User: The target is phosphatidylethanolamine-binding protein, with this sequence: MELTSTAFRHEARIPSKYTCDGTEVSPPLQIAGIPADTAALALIVEDPDAPRGTWDHWVVYDIPVTTSIPEGVESIGTTGVSTGGEQGYESPCPPSGSHRYVFTIYALDSTLGLGPGANKVALLAAMEGHVLASATLLGRYSR

The starting binder is an antibody Fv: VH: QVQLVQSGAEVKKPGSSVKVSCKASGGSFNLRSIHWVRQAPGQGLEWIGRIGIRFGLINYNQKFKGRATITADKSTSTAYMELSSLRSEDTAVYYCARPQYGGSRELAYWGQGTLVTVSS VL: QIQLTQSPSSLSASVGDRVTITCSASSSISSVYWYQQKPGKAPKAWIYYTDYLVSGVPSRFSGSGSGTDYTLTISSLQPEDFATYYCQQALNLPATFGGGTKVEIK

Modelled complex:
Amino acid sequence: MELTSTAFRHEARIPSKYTCDGTEVSPPLQIAGIPADTAALALIVEDPDAPRGTWDHWVVYDIPVTTSIPEGVESIGTTGVSTGGEQGYESPCPPSGSHRYVFTIYALDSTLGLGPGANKVALLAAMEGHVLASATLLGRYSR
Amino acid sequence: QVQLVQSGAEVKKPGSSVKVSCKASGGSFNLRSIHWVRQAPGQGLEWIGRIGIRFGLINYNQKFKGRATITADKSTSTAYMELSSLRSEDTAVYYCARPQYGGSRELAYWGQGTLVTVSS
Amino acid sequence: QIQLTQSPSSLSASVGDRVTITCSASSSISSVYWYQQKPGKAPKAWIYYTDYLVSGVPSRFSGSGSGTDYTLTISSLQPEDFATYYCQQALNLPATFGGGTKVEIK
Repeated sequence: MELTSTAFRHEARIPSKYTCDGTEVSPPLQIAGIPADTAALALIVEDPDAPRGTWDHWVVYDIPVTTSIPEGVESIGTTGVSTGGEQGYESPCPPSGSHRYVFTIYALDSTLGLGPGANKVALLAAMEGHVLASATLLGRYSR
Repeated sequence: QVQLVQSGAEVKKPGSSVKVSCKASGGSFNLRSIHWVRQAPGQGLEWIGRIGIRFGLINYNQKFKGRATITADKSTSTAYMELSSLRSEDTAVYYCARPQYGGSRELAYWGQGTLVTVSS
Repeated sequence: QIQLTQSPSSLSASVGDRVTITCSASSSISSVYWYQQKPGKAPKAWIYYTDYLVSGVPSRFSGSGSGTDYTLTISSLQPEDFATYYCQQALNLPATFGGGTKVEIK
């Protein structure tokens, strides 16, 4: 399983378009090698370098199996909440320094049925025992 | 530049309702939440609630649950806060505010405020 | 919900004085936000995420703290710093504000 973007390569700078210094739309994502028995996908985007501990930027679950998530997607799957309490993609906006933004895609053997507004902790708990594969894409951003 | 322009001052009788509007310009309305905060005369700030514009998540301060209704109209870039069953202690300046960036909760942009006076 | 207690409720100080305002939470929180409000005006965001200055805020302002105890400090008070300062926590809904600290210049 592999997660890529046409907007930036693994470990490269995220273009400002996808950050608080641009239009703040989500980047395009491509997913390869999805296990054949996958029933749903989940996506988590995190900043592990945030000053007060990991900041969750995007939490989405019960995503129908797909190989492409388009740029600026309006809705895909069921939307949870970021650490900031917003649904949907919360753009990178590091207060200082260069931060890592870790995009993780999970292939799951079932839908989770959490309903809208679950946080990362609830999502991780619900995924326990259901993960068939995962992949990461790392981007960096500094202001 | 983001600007938030609120509806004008209102004088209301006890038991009635008020609906305050907040029109946004100069930014992406759909990418931000709108918060409502009030300030009674000579008093501090009190958070009423928020609406996430893109997906419609609404959170209320429990103190106002059942009396406050927060809505938004994407087509006009306008948020609304309606407060029902008004009492004299609801006399306050009502502000809308929004964060500067997605996910940030510092309320960087504030409307000019709407004075609501509740008197018999 | 989380109660924020600001201290002092008001203070009077001279130009050039060091001023410290405290904000105490009823239970542990991850960060606070600070707002400056002048009479007849809407609040302005001043410090976010405990210790980051909003763009345009003078460097004489600083924030610090963790857990339940947070501070706003003005290293050398200036005439334009006359205002009421509010702390806020926003990550544990409902969002709550402190009662405010009015800073008066002698």

What is its site on the target like?

Reply: It is mostly loops. They present the acidic E24, E74 and E86, the basic R52 and several glycines and prolines, while a strand supplies W55. Antibody residues are marked VH or VL, and numbering runs sequentially along each chain. All structures and effects here are a model's predictions, plausible but not confirmed by measurement.

User: What does VL Y49H, in CDR-L2, do in the first trial?

Reply: It is predicted to weaken binding severely. The tyrosine rests against target W55, and with histidine the model finds no reliable placement for the antibody. A smaller, more polar ring may be a poor partner for tryptophan. The starting design remains the parent, the best so far, on which the next trial builds.

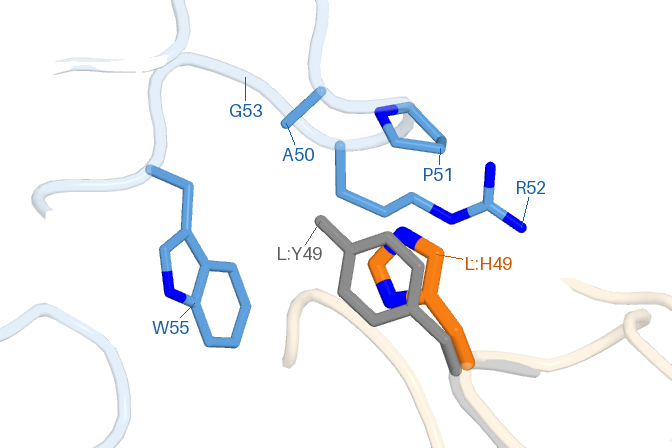
VL Y49H overlaid on the parent's pose near target R52 and W55, with the old side chain gray, the new one orange and target residues blue. These views use one predicted model apiece and draw its polar contacts as dashes; the discussion ignores those that don't recur across predictions.

User: And VL S31D, in CDR-L1?

Reply: This variant is predicted to bind more tightly and becomes the parent. Serine has no consistent contact, whereas aspartate lies against target R52 and forms a salt bridge. VL D51 already pairs with that arginine, whose broad charged group can engage both carboxylates.

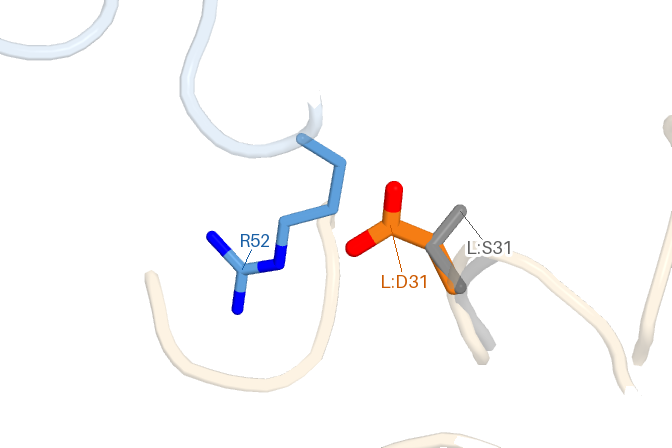
VL S31D with target R52.

User: How does VH R32Q, in CDR-H1, compare?

Reply: It is predicted to be highly damaging. The arginine forms a salt bridge with target E24, and the glutamine variant has no convincing bound structure. Glutamine can donate hydrogen bonds but is shorter and uncharged, so charge or reach probably matters.

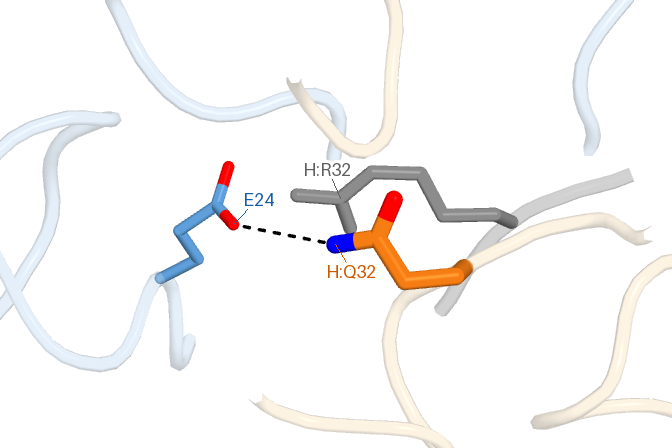
VH R32Q with target E24.

User: What about its neighbour, with VH S33D?

Reply: That is predicted to diminish binding sharply. Serine hydrogen-bonds to target E86. Aspartate would bring a negative charge up to that glutamate, making repulsion a reasonable explanation, though the new complex is too uncertain to show it.

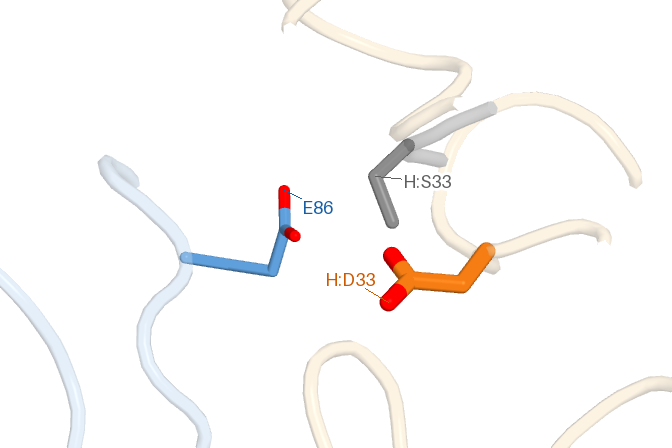
VH S33D with target E86.

User: What happens with VL Y49F?

Reply: The mutation is predicted to be neutral, and the parent keeps tyrosine. Phenylalanine preserves the packing against target W55 and the parent's backbone hydrogen bond to target R52, although it loses touch with target P95, as VH F55 does with target T79. Alongside the histidine result, this suggests that the six-membered ring matters more than its hydroxyl.

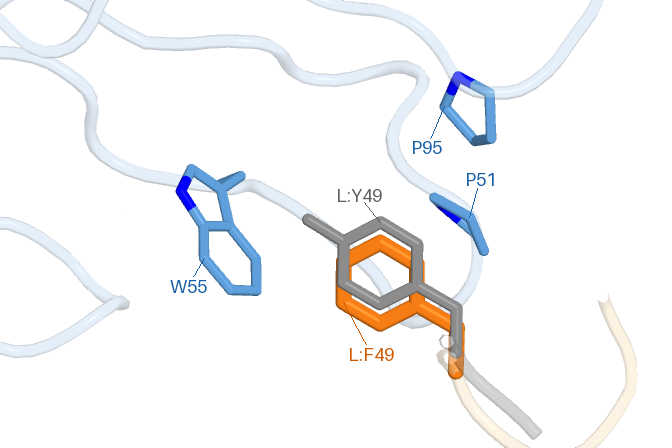
VL Y49F with target P51, W55 and P95.

User: What about VH R54S + VL D31R, in CDR-H2 and CDR-L1?

Reply: Together they are predicted to be strongly deleterious, leaving the binding mode unresolved. In the parent, VH R54 lies along target E74, forms a salt bridge with it and hydrogen-bonds to the backbone of target V73 and E74. Serine lacks that reach and charge, while VL D31R would confront target R52 with a like charge. Either change could be responsible.

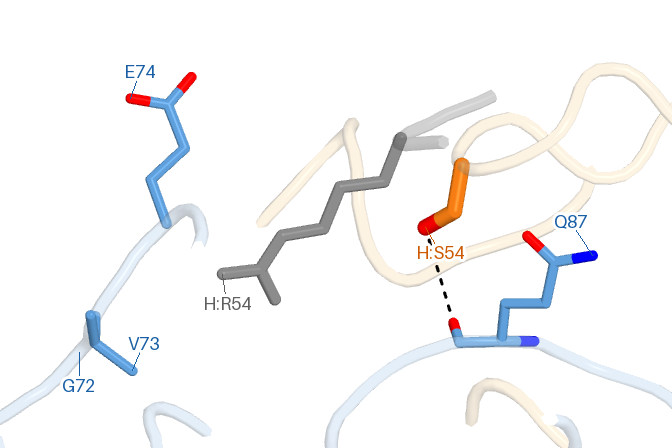
VH R54S with target G72, V73, E74 and Q87.

User: How does VH Y101R, in CDR-H3, fare?

Reply: It is predicted to be tolerated, with no clear gain, and is not kept. Tyrosine touches target C20 and C93. Arginine retains the C93 contact but sits near the similarly charged target R143, while VH S33 gains a backbone hydrogen bond to target E86. These changes may roughly cancel.

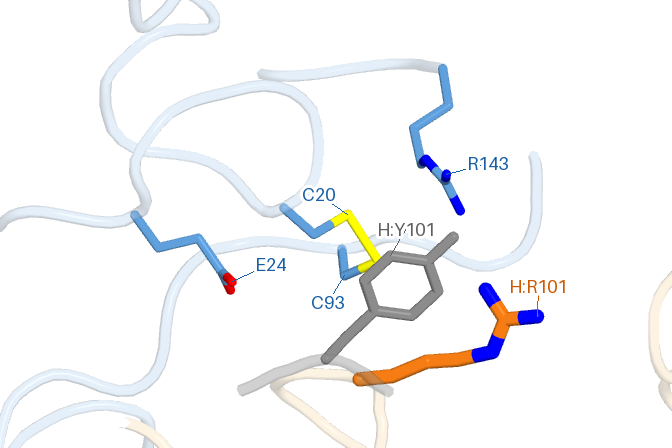
VH Y101R with target C20, E24, C93 and R143.

User: And VH R32S?

Reply: Serine here is predicted to weaken binding greatly. It cannot reproduce the salt bridge to target E24, and the model no longer settles on an orientation. As with glutamine, a neutral polar group seems unable to replace this arginine.

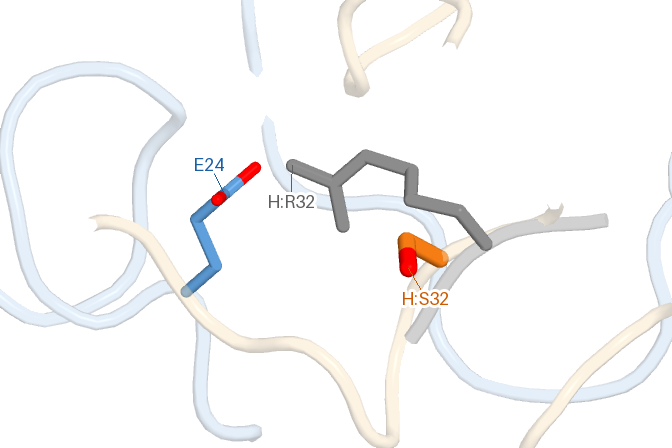
VH R32S with target E24.

User: What does VL D51S do in CDR-L2?

Reply: It is predicted to be very damaging. The mutation removes a salt bridge to target R52, and no dependable complex emerges. VL D31 is still present, so it apparently cannot make up for the loss.

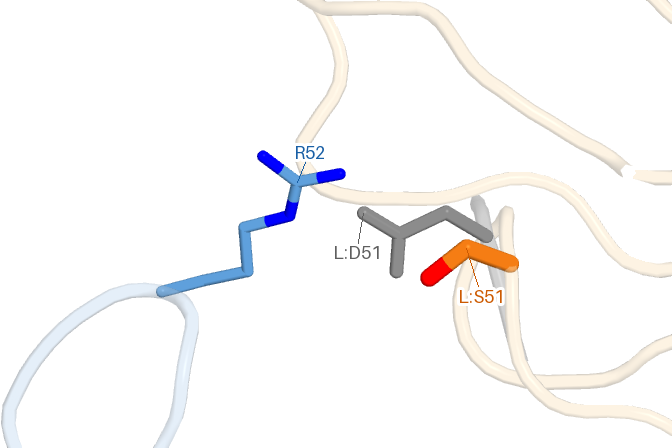
VL D51S with target R52.

User: And VL D51W at the same position?

Reply: This variant is predicted to bind more weakly than the parent, though the drop is smaller than with serine. Tryptophan trades the salt bridge for packing against target R52. That arginine gains hydrogen bonds from VL T50 and the backbones of VL S30 and VL G65, but loses its bond to VL Y49. An aromatic face and these new partners may partly compensate for the missing charge.

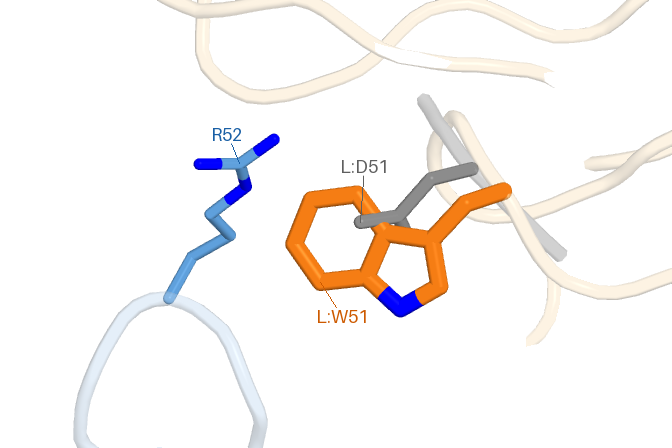
VL D51W with target R52.

User: What comes of VH S33G?

Reply: It is predicted to diminish binding steeply. Glycine removes the hydroxyl that bonds to target E86 and may loosen the loop, and the antibody's placement becomes uncertain. Since glycine adds no charge, the earlier aspartate result may also reflect the loss of serine's hydrogen bond.

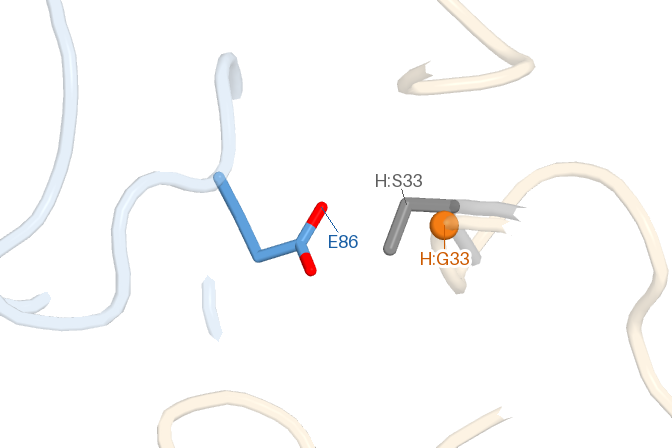
VH S33G with target E86.

User: How about VH R32N + VH R54H?

Reply: The pair is predicted to bind far more weakly, with no trustworthy bound arrangement. Shorter, largely neutral residues replace the arginines that pair with target E24 and E74. Given the other results at VH position 32, that mutation alone might suffice, so the cost of histidine is unknown.

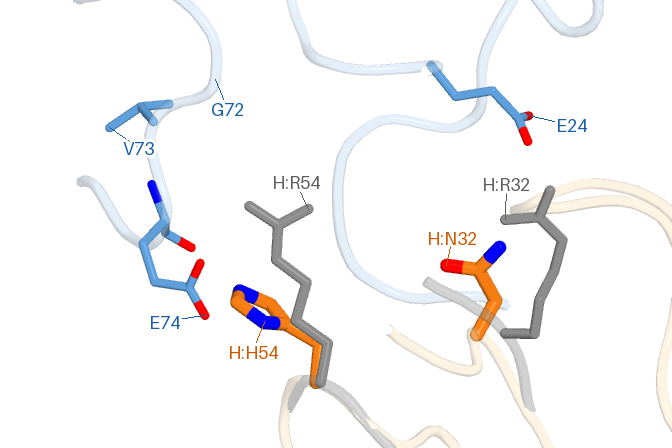
VH R32N + VH R54H overlaid on the parent's pose, with target E24, G72, V73 and E74.

User: What is the effect of VL D31W?

Reply: It is predicted to be severely deleterious. Tryptophan gives up the salt bridge to target R52, and the model cannot place the variant reliably. The starting design manages with an uncharged serine here, so bulk is probably part of the problem.

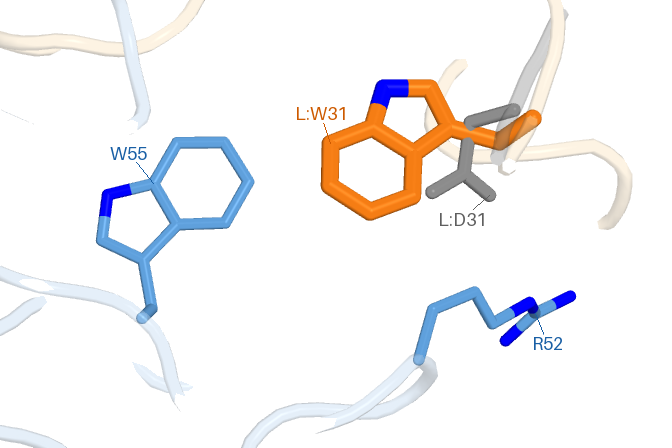
VL D31W overlaid on the parent's pose, with target R52 and W55.

User: And VH Y101N + VL S30R, in CDR-H3 and CDR-L1?

Reply: This combination is predicted to boost binding greatly and becomes the parent. VH N101 exchanges the tyrosine's contacts with target C20 and C93 for packing and a hydrogen bond with target E24. Where VL S30 only grazes target R52, arginine lies against target R52 and W55 and hydrogen-bonds to the backbone of target G53 and T54. Its reach to those carbonyls may outweigh the nearby like charge. Neither mutation is tested alone, so the gain belongs to the pair.

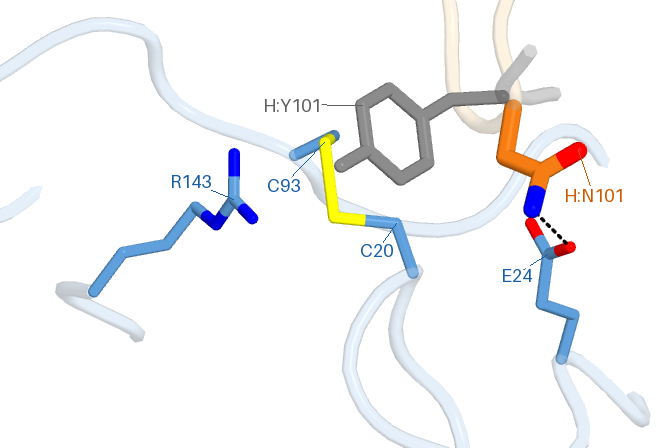
VH Y101N with target C20, E24, C93 and R143.

User: How does VL Y52M, in CDR-L2, turn out?

Reply: It is predicted to weaken binding, so tyrosine stays. The ring contacts target P51 and P95, and the residue hydrogen-bonds to target S96. Methionine keeps only the P95 contact, and added packing between VL D31 and target R52 seems not to compensate. A flat ring with a hydroxyl probably suits these prolines and serine better than a flexible chain.

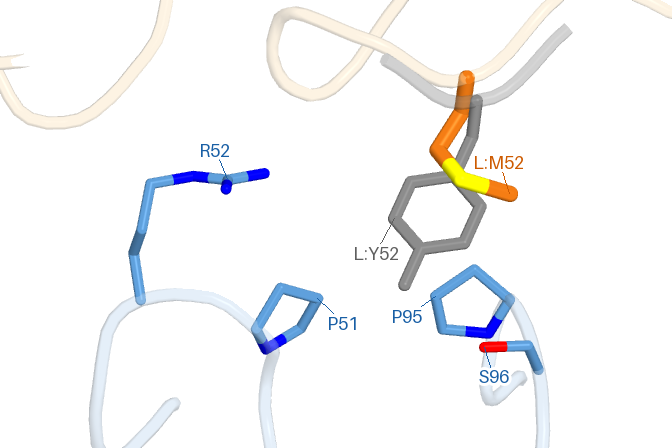
VL Y52M with target P51, R52, P95 and S96.

User: What about VH R105Y, in CDR-H3?

Reply: It is predicted to strengthen binding and is carried forward. Arginine touches target W55 and G84 and hydrogen-bonds to the G84 backbone. Tyrosine loses that bond but extends the packing to target E86 and E90 and hydrogen-bonds to target S82 and E90. Meanwhile, VH R32 moves its salt bridge from target E24 to E86, and VH R50 trades its bridge with E86 for hydrogen bonds to the target backbone at G84 and G85. The gain may reflect both the ring's fit and this rearrangement.

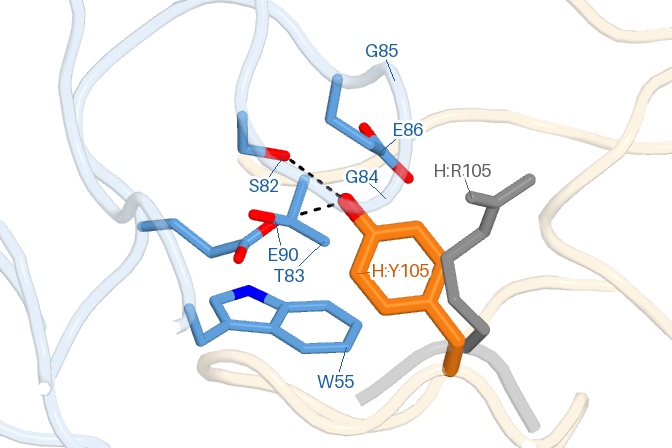
VH R105Y with target W55, S82, G84, E86 and E90.

User: Which design ranks highest overall?

Reply: The one carrying VH Y101N + VH R105Y + VL S30R + VL S31D. It is predicted to bind much more tightly than the start, with a confidently modelled interface. Its sequence is: VH: QVQLVQSGAEVKKPGSSVKVSCKASGGSFNLRSIHWVRQAPGQGLEWIGRIGIRFGLINYNQKFKGRATITADKSTSTAYMELSSLRSEDTAVYYCARPQNGGSYELAYWGQGTLVTVSS VL: QIQLTQSPSSLSASVGDRVTITCSASSSIRDVYWYQQKPGKAPKAWIYYTDYLVSGVPSRFSGSGSGTDYTLTISSLQPEDFATYYCQQALNLPATFGGGTKVEIK

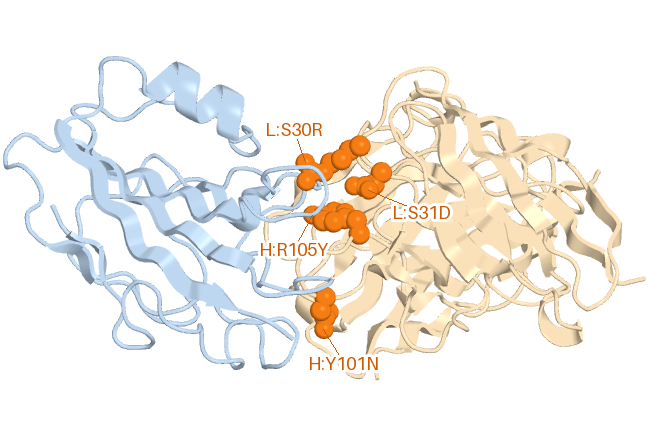
The whole final complex, with the target pale blue, the binder pale orange and side chains that differ from the start as orange spheres.

User: What does this target want from a binder?

Reply: Along the target's acidic loops, the predictions favor positive charge and hydrogen-bond donors. VH R32 supplies a long basic side chain, and VH S33 offers a small hydroxyl to target E86. VH R50 and VH R54 reach the target backbone, although no trial isolates their contributions.

Around target R52, they favor carboxylates at VL D31 and VL D51. Against target W55 and the prolines, they favor aromatic rings: tyrosine or phenylalanine at VL position 49, and tyrosines that also hydrogen-bond at VL position 52 and VH position 105. The short, polar VH N101 and the long VL R30 are favored as a pair.

The changes to avoid, on these predictions, are shorter neutral residues at VH R32, an acid or glycine at VH S33, bulk at VL D31, loss of the charge at VL D51, histidine at VL Y49 and methionine at VL Y52.